User: The target is a Mur ligase C-terminal domain-containing protein from a Burkholderiaceae bacterium, and the binder is a nanobody.

Target sequence: MAALGGVRYLVLGDMGEVGSQGPAFHHEIGKYAAQCGIEHFITIGSLTQESHKAYLSNRPTGDARHFDDMDSLNTELVQNLCKFDDRNLYILVKGSRFMRMERVAQALVKGVNSCS

Starting nanobody: QVQLVESGGGLVQPGGSLRLSCVASGFTDSDYIANWFRQAPGKEREFVAGVSVDGDDTYYADSVKGRFTVSRDDAKNTVYLQMNSLKPEDTGVYYCKRQPLSSFDDLWGQGTQVTVSS

Predicted starting complex, target first:
């Protein structure tokens, strides 16, 4: 896993349908992302705030960002990726359907094609 | 243009103390993670300490735990590093970094020299 030789982004929105276990579940995701050495951990949503804190607690030097809205996330992330000229860039986007996280992937495809 | 300025460095004997300050000039959002890094001659920059957006969580490199304390005073736009029980291996240039929560426009200071020698 850590030997893949690439830079990994995890973009995480709230994971619904977890009931009272929401905070604990999101804590474990953040902890796991840190333990896996995810270089860039980007979160959006209220429950993923716990993921953000857990990630930093386990990887204080990691790049962790937390956004309040999708437009800001997409704008900042696309601009950041345009500055990064590494061909081994891996981006995973996750979240419940109500977060409509496909908007991140759509913004990335359009934005990355415009960089060059 | 926001700039970070470190101060408080200097020459100190082993066992001594220093308090570093990192002041932001200009407007800044209080929603940032603040970190201290250091770099000794001939070595790579290394993490020293960090403090969360709300100030409730602090993080330390193993080599400084129990000796250094990071804190923030948002009213003064200042982040502090209290360094106690200093050792020669703590010698280096200390940099502050502010990592905004909702952007990738990280800010770095110019650094302040800390020298610990007998």

Where does the nanobody sit?

Reply: The target's site centres on a strand running from D63 to F67. Around it lie I42 on another strand, loop residues P60 to G62 and D68, and helical residues including H52, L56, E76 and N80. The binder's CDR3 loop follows the central strand, while CDR1, CDR2 and the framework meet the patch around target L56 and P60. Numbering is sequential along each chain, with no antibody scheme. All structures and outcomes here are computed from models of the interface, not measured.

User: What does F104E do in the first trial?

Reply: Binder F104, in CDR3, rests against target I42, R65, E76, L77 and N80, and its backbone hydrogen-bonds to E76. The variant is predicted to bind far more weakly, so the starting design stays. No reliable placement on the target emerges. Glutamate probably gives up the ring's broad packing while bringing a negative charge near target E76.

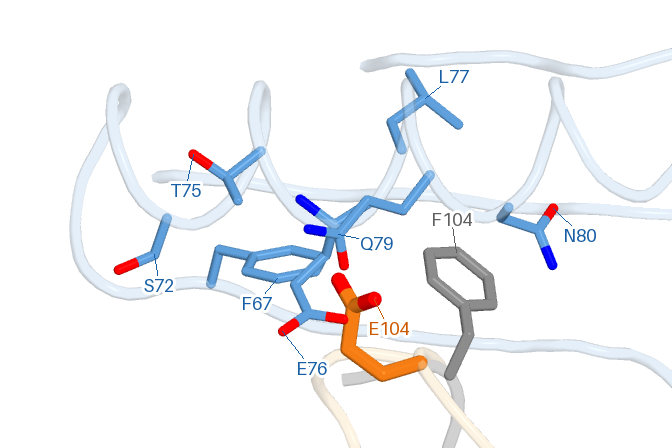
F104E is overlaid on the earlier pose, with the old side chain gray, the new one orange and target residues, including E76, L77 and N80, blue. Only one of the repeated predictions is pictured each time, with dashes for its possible hydrogen bonds; the text follows the consensus of the predictions, so the two can differ.

User: What about its neighbour, with S103D?

Reply: Binder S103 touches target E76 and hydrogen-bonds through its backbone to R65. Aspartate brings a large predicted loss and is dropped. The modelled complex is too uncertain to read contacts from, but repulsion between the new carboxylate and target E76 is a plausible cause.

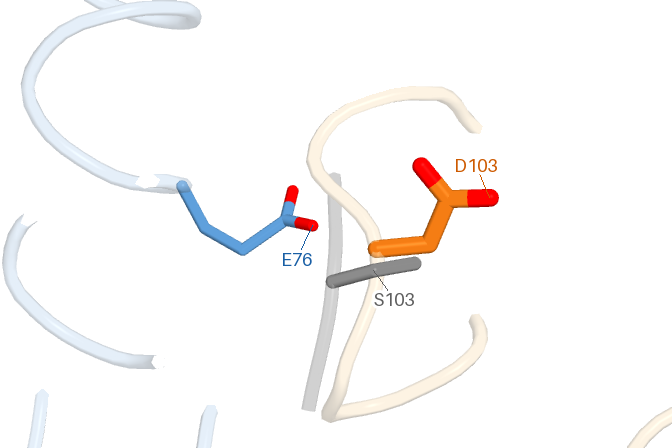
S103D is overlaid on the earlier pose beside target E76.

User: How does I33T fare?

Reply: Binder I33, in CDR1, leans on target L56. Predicted binding is about unchanged, and isoleucine stays. The smaller threonine only grazes L56, which suggests that this hydrophobic contact contributes little.

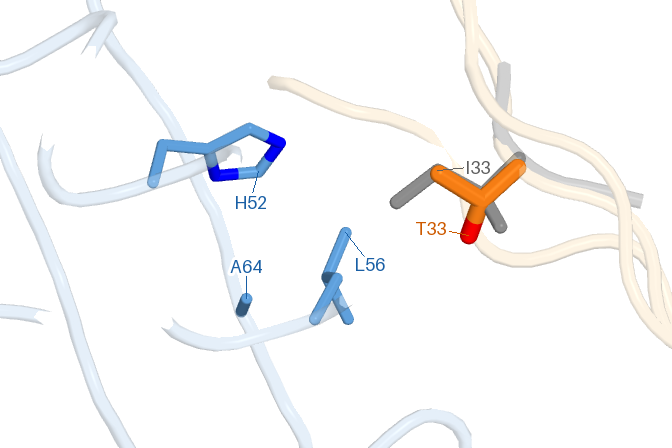
I33T is shown with target H52, L56 and A64.

User: And S102Q?

Reply: Binder S102, in CDR3, hydrogen-bonds to the backbone of target H66 and lies against F67. This variant is predicted to bind more tightly and becomes the best design so far. Glutamine contacts target F67 and D68, hydrogen-bonding to both the backbone and side chain of D68. Its longer reach seems to outweigh losing the serine's bond and binder L101's packing against target H52 and H66.

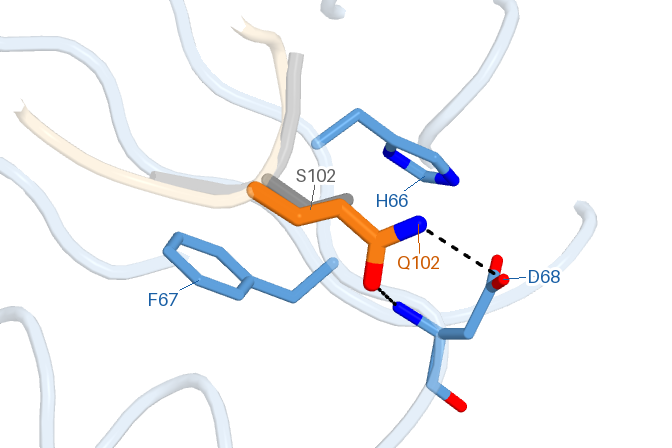
S102Q is shown with target H66, F67 and D68.

User: What happens when V53E is added?

Reply: Binder V53, in CDR2, has no consistent contact with the target. The edit gives a predicted gain and is carried forward with S102Q. Glutamate hydrogen-bonds to target H52, and binder framework residue F37 now meets target T61. A longer, polar side chain probably helps by reaching a histidine to which valine cannot bond.

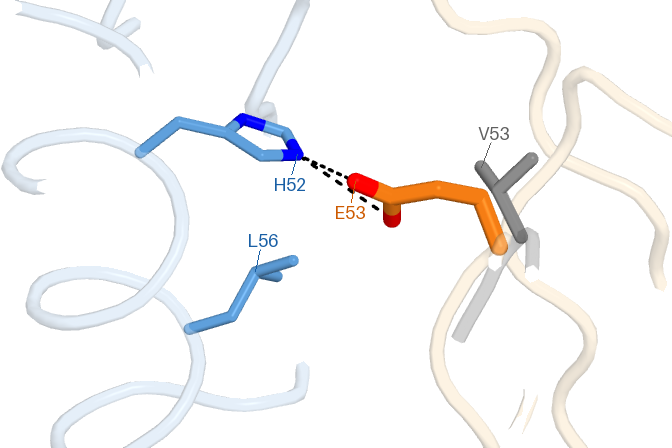
V53E appears with target H52 and L56.

User: What does S103F do on that background?

Reply: Binder S103 still touches target E76, with its backbone bonded to R65. The variant is predicted to bind more weakly, so serine stays. Phenylalanine keeps both contacts, binder F104 picks up target F67, and binder D105 is no longer close to the like charge of target E76. These changes do not explain the loss.

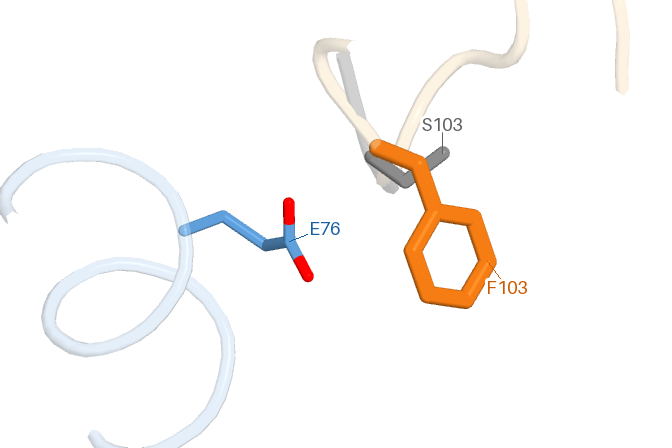
S103F is shown beside target E76.

User: How about L101R?

Reply: In the best design so far, binder L101 in CDR3 makes only a backbone-to-backbone hydrogen bond with target H66. Predicted binding is tighter with arginine, making S102Q+V53E+L101R the best design so far. Arginine keeps that bond, lies against H66, bonds to its backbone through the side chain, and forms a salt bridge with target D68. The gain plausibly comes from added contact with this polar stretch of the target.

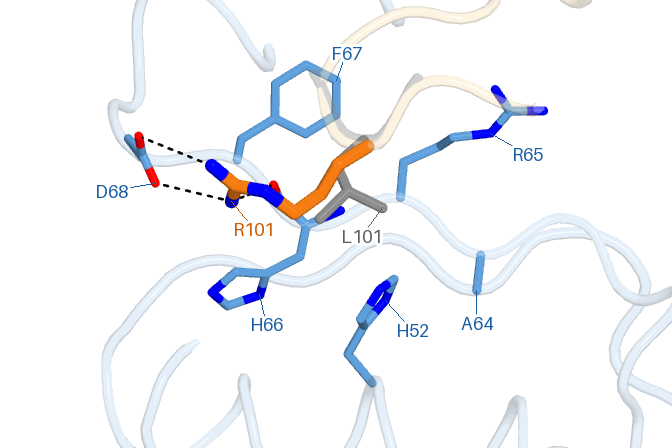
L101R is shown with target H52, H66, D68 and their neighbours.

User: What does Q99Y do?

Reply: Binder Q99, in CDR3, hydrogen-bonds to the backbone of target G62 and A64 and rests against R65. Tyrosine causes a large predicted loss and is not kept. The binder has no dependable modelled position. A rigid ring may be unable to fit where the slender amide reaches the target's backbone.

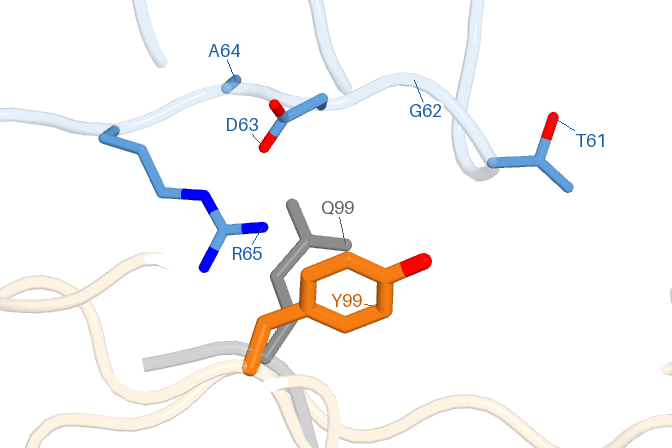
Q99Y is overlaid on the earlier pose near target G62, A64 and R65.

User: And S103P?

Reply: Binder S103 supplies a backbone bond to target R65 and a contact with E76. With proline, the design is predicted to bind far more weakly, and serine remains. No trustworthy arrangement of the complex results. Proline restricts backbone angles and lacks an amide hydrogen, so it may distort the loop just before binder F104.

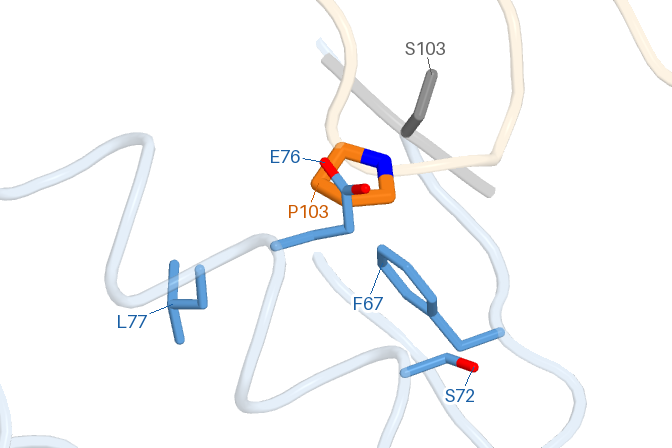
S103P is overlaid on the earlier pose near target F67, E76 and L77.

User: What comes of R101Y?

Reply: Binder R101 lies against target H66, bonds to its backbone and pairs with D68. The predicted loss is large, so arginine stays. Tyrosine hydrogen-bonds to D68 but loses the H66 contacts. Binder I33, F37 and Q99 also lose their contacts with target L56, T61 and G62, respectively. The ring may pull the loop off the strand and shift the wider interface.

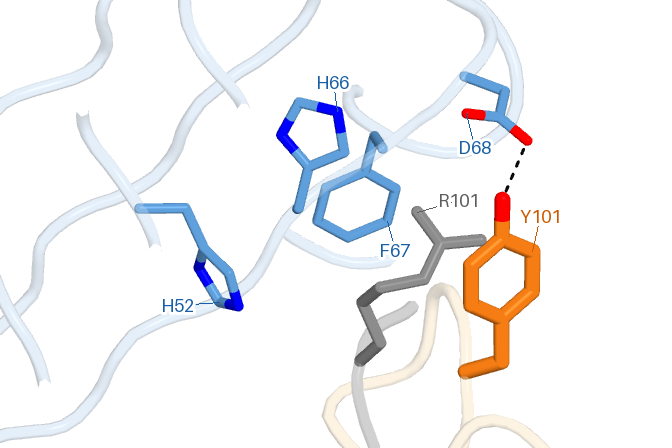
R101Y appears with target H52, H66, F67 and D68.

User: What about R101N?

Reply: This edit replaces the same arginine, with its hold on target H66 and salt bridge to D68. Predicted binding is essentially level, and the best design so far keeps R101. Asparagine still lies against H66 and hydrogen-bonds to its backbone, though the salt bridge and backbone-to-backbone bond are gone. Binder Q102 trades its bond to the D68 side chain for one to the H66 backbone. Packing and bonding together at H66 may therefore matter more than positive charge.

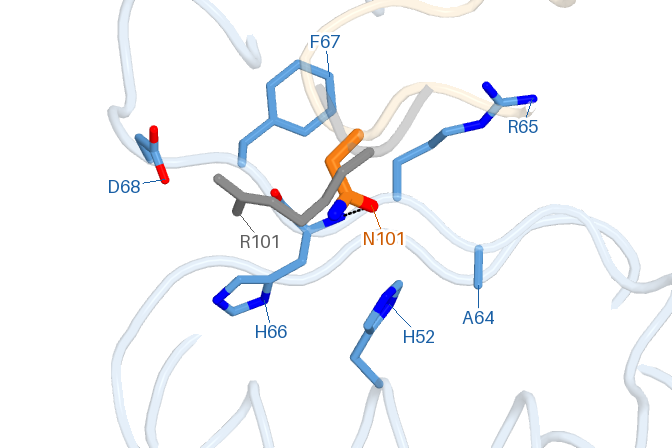
R101N is shown with target H66, D68 and surrounding residues.

User: How does D106S turn out?

Reply: Binder D106, in CDR3, forms a salt bridge with target R65. The serine variant is predicted to bind far more weakly and is set aside. Serine still hydrogen-bonds to R65, while binder S103 loses touch with target E76 and binder F104 gains target F67. A neutral hydrogen bond apparently cannot replace the charge pairing here.

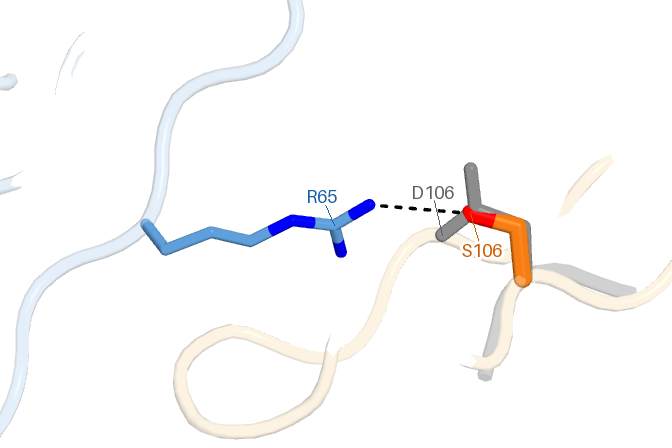
D106S is shown beside target R65.

User: And D106W?

Reply: Again the edit removes the aspartate that pairs with target R65. A large predicted loss follows, so D106 is retained. The prediction does not settle on a credible complex. Tryptophan lacks the negative charge, and its bulk may also crowd the area around R65.

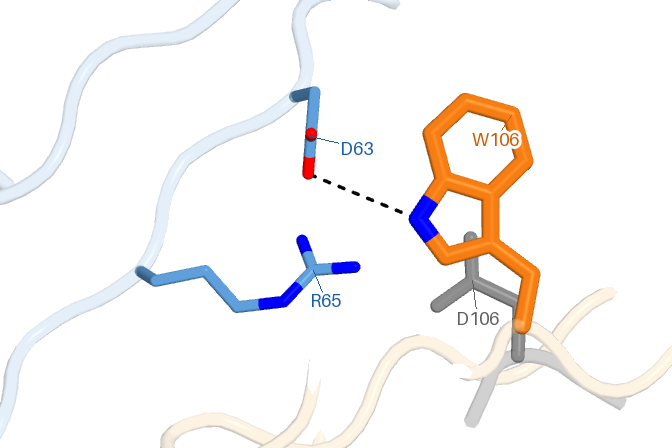
D106W appears with target D63 and R65.

User: How does R101Q compare?

Reply: Binder R101 rests on target H66, bonds to its backbone and reaches D68. Glutamine is predicted to bind more weakly, leaving arginine in place. It hydrogen-bonds to target H52 and the backbone of A64 and H66, but neither lies against H66 nor pairs with D68. Binder F37 also loses target T61. Since asparagine manages without the salt bridge, the missing H66 packing may be what separates the two amides.

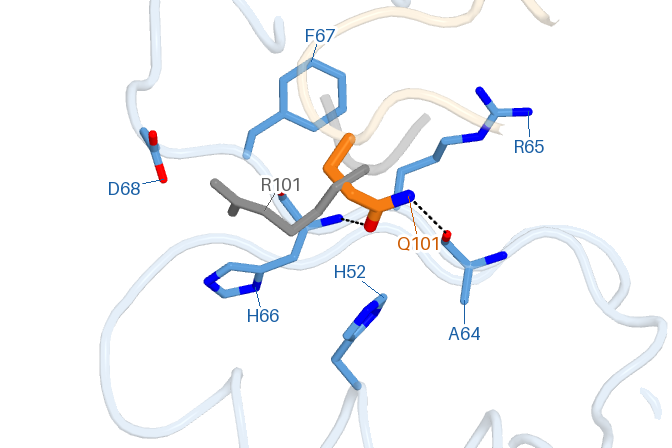
R101Q is shown with target H52, A64, H66 and D68.

User: What happens with Q99P?

Reply: Binder Q99 reaches the backbone of target G62 and A64 while touching R65. Predicted binding is far weaker with proline, and the edit is discarded. The binder's placement is uncertain. Like tyrosine, proline cannot reproduce glutamine's amide hydrogen bonds, which may be their shared problem.

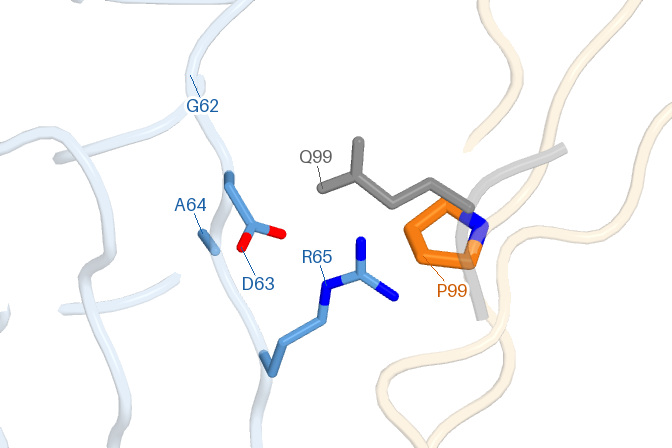
Q99P appears with target G62, D63, A64 and R65.

User: What about F104N?

Reply: In the best design so far, binder F104 nestles among target I42, D63, R65, E76 and N80. Asparagine gives a large predicted loss, so phenylalanine stays. No convincing model of the complex emerges. Asparagine is neutral, which suggests that losing the large hydrophobic ring is costly even without charge repulsion.

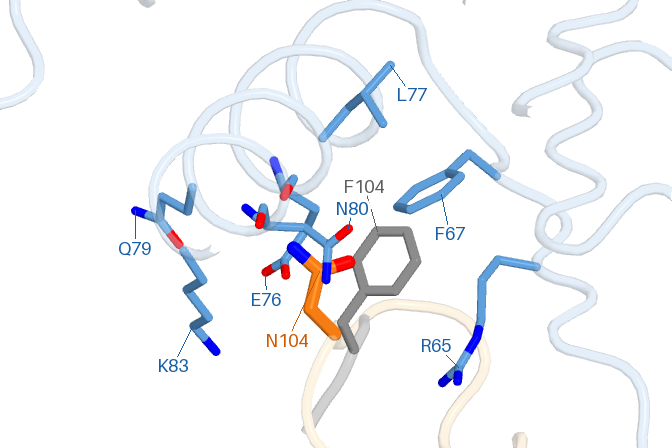
F104N is overlaid on the earlier pose near target R65, E76, L77 and N80.

User: What does N35F do?

Reply: Binder N35, in CDR1, only brushes target P60. Predicted binding stays about the same, and the edit is not carried forward. Phenylalanine sits more fully against P60, but binder Q99 loses its bond to the backbone of target A64. The two changes may cancel.

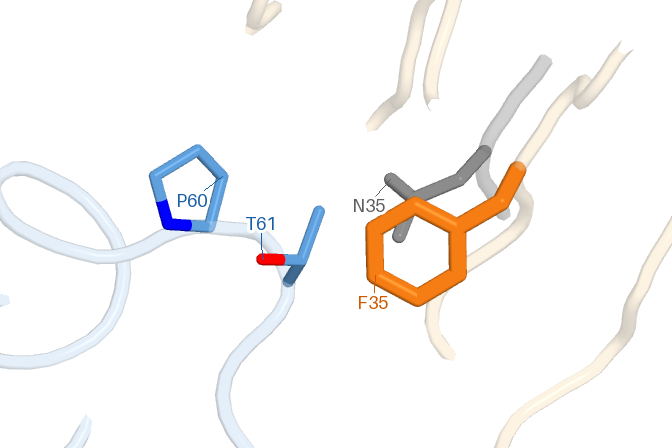
N35F is shown with target P60 and T61.

User: And F104P?

Reply: This edit replaces the ring lying among target I42, D63, R65, E76 and N80. The variant is predicted to bind far more weakly, and F104 remains. The modelled arrangement is too doubtful to interpret. Proline is nonpolar, but it is probably too small to fill the space and may also bend the loop.

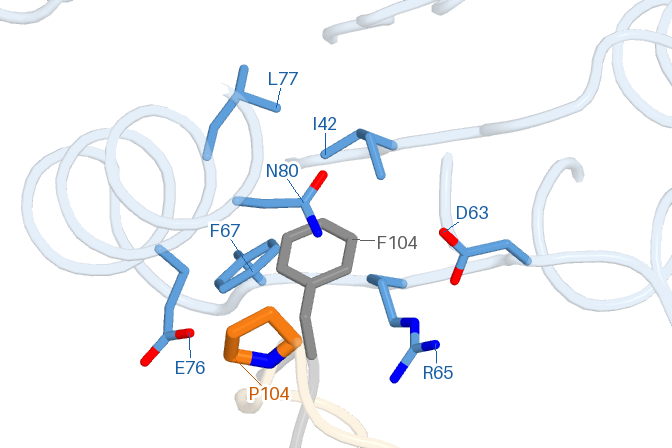
F104P is overlaid on the earlier pose near target I42, R65, E76 and N80.

User: How does R101F fare?

Reply: Binder R101 combines packing and hydrogen bonds at target H66 with a salt bridge to D68. Phenylalanine brings a large predicted loss and is dropped. Its ring lies against target H52 and H66, but the position's polar bonds are gone. Binder E53 switches from target H52 to Q49, while binder F37 and Q99 lose target T61 and G62, respectively. Packing alone seems insufficient, and, as with tyrosine, the ring may displace other parts of the interface.

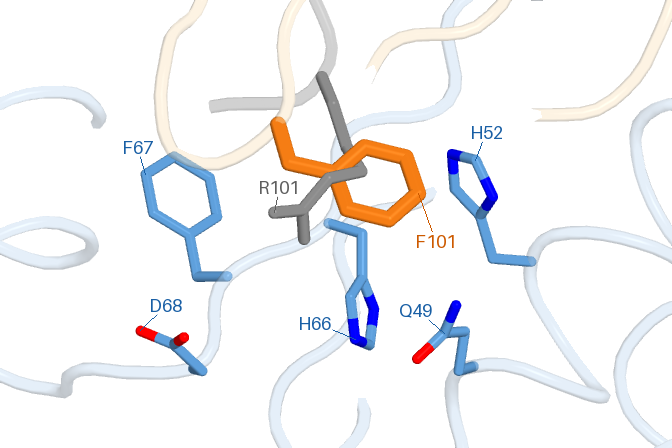
R101F appears with target Q49, H52, H66, F67 and D68.

User: Which design is best overall?

Reply: It is V53E+L101R+S102Q, which is predicted to bind far more tightly than the starting nanobody and has a confidently modelled interface.

Final nanobody: QVQLVESGGGLVQPGGSLRLSCVASGFTDSDYIANWFRQAPGKEREFVAGVSEDGDDTYYADSVKGRFTVSRDDAKNTVYLQMNSLKPEDTGVYYCKRQPRQSFDDLWGQGTQVTVSS

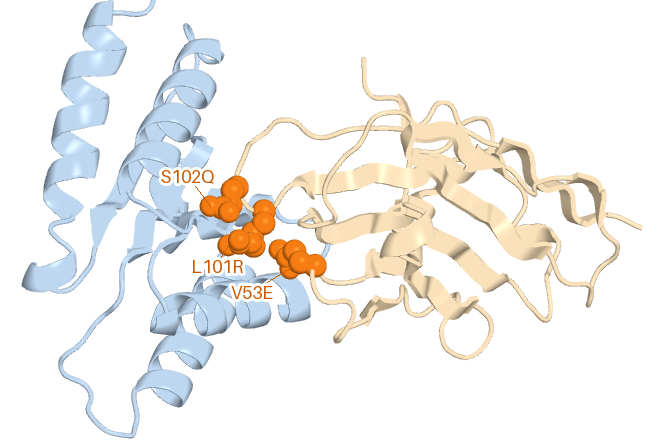
The whole final complex shows the target in pale blue and the binder in pale orange, with the side chains of V53E+L101R+S102Q as orange spheres.

User: What does this target want from a binder?

Reply: The predictions favor an interface carried by CDR3 along the target's central strand. Three binder residues appear to anchor it around target R65: Q99 with an amide for the backbone of G62 and A64, F104 with a large hydrophobic ring, and D106 with a negative charge for R65 itself.

The predicted gains come from long polar side chains: binder E53 for target H52, binder Q102 for target D68, and binder R101 for target H66 and D68. Position 101 seems to need a side chain that both lies against H66 and bonds to its backbone, as arginine and asparagine do. Serine is favored at 103, while the edits tried at binder 33 and 35 make little difference.

The predictions argue against aromatic rings at binder 99, 101, 103 and 106, proline at 99, 103 and 104, and acidic side chains at 103 and 104 beside target E76. They also disfavor giving up the ring at 104 or the charge at 106.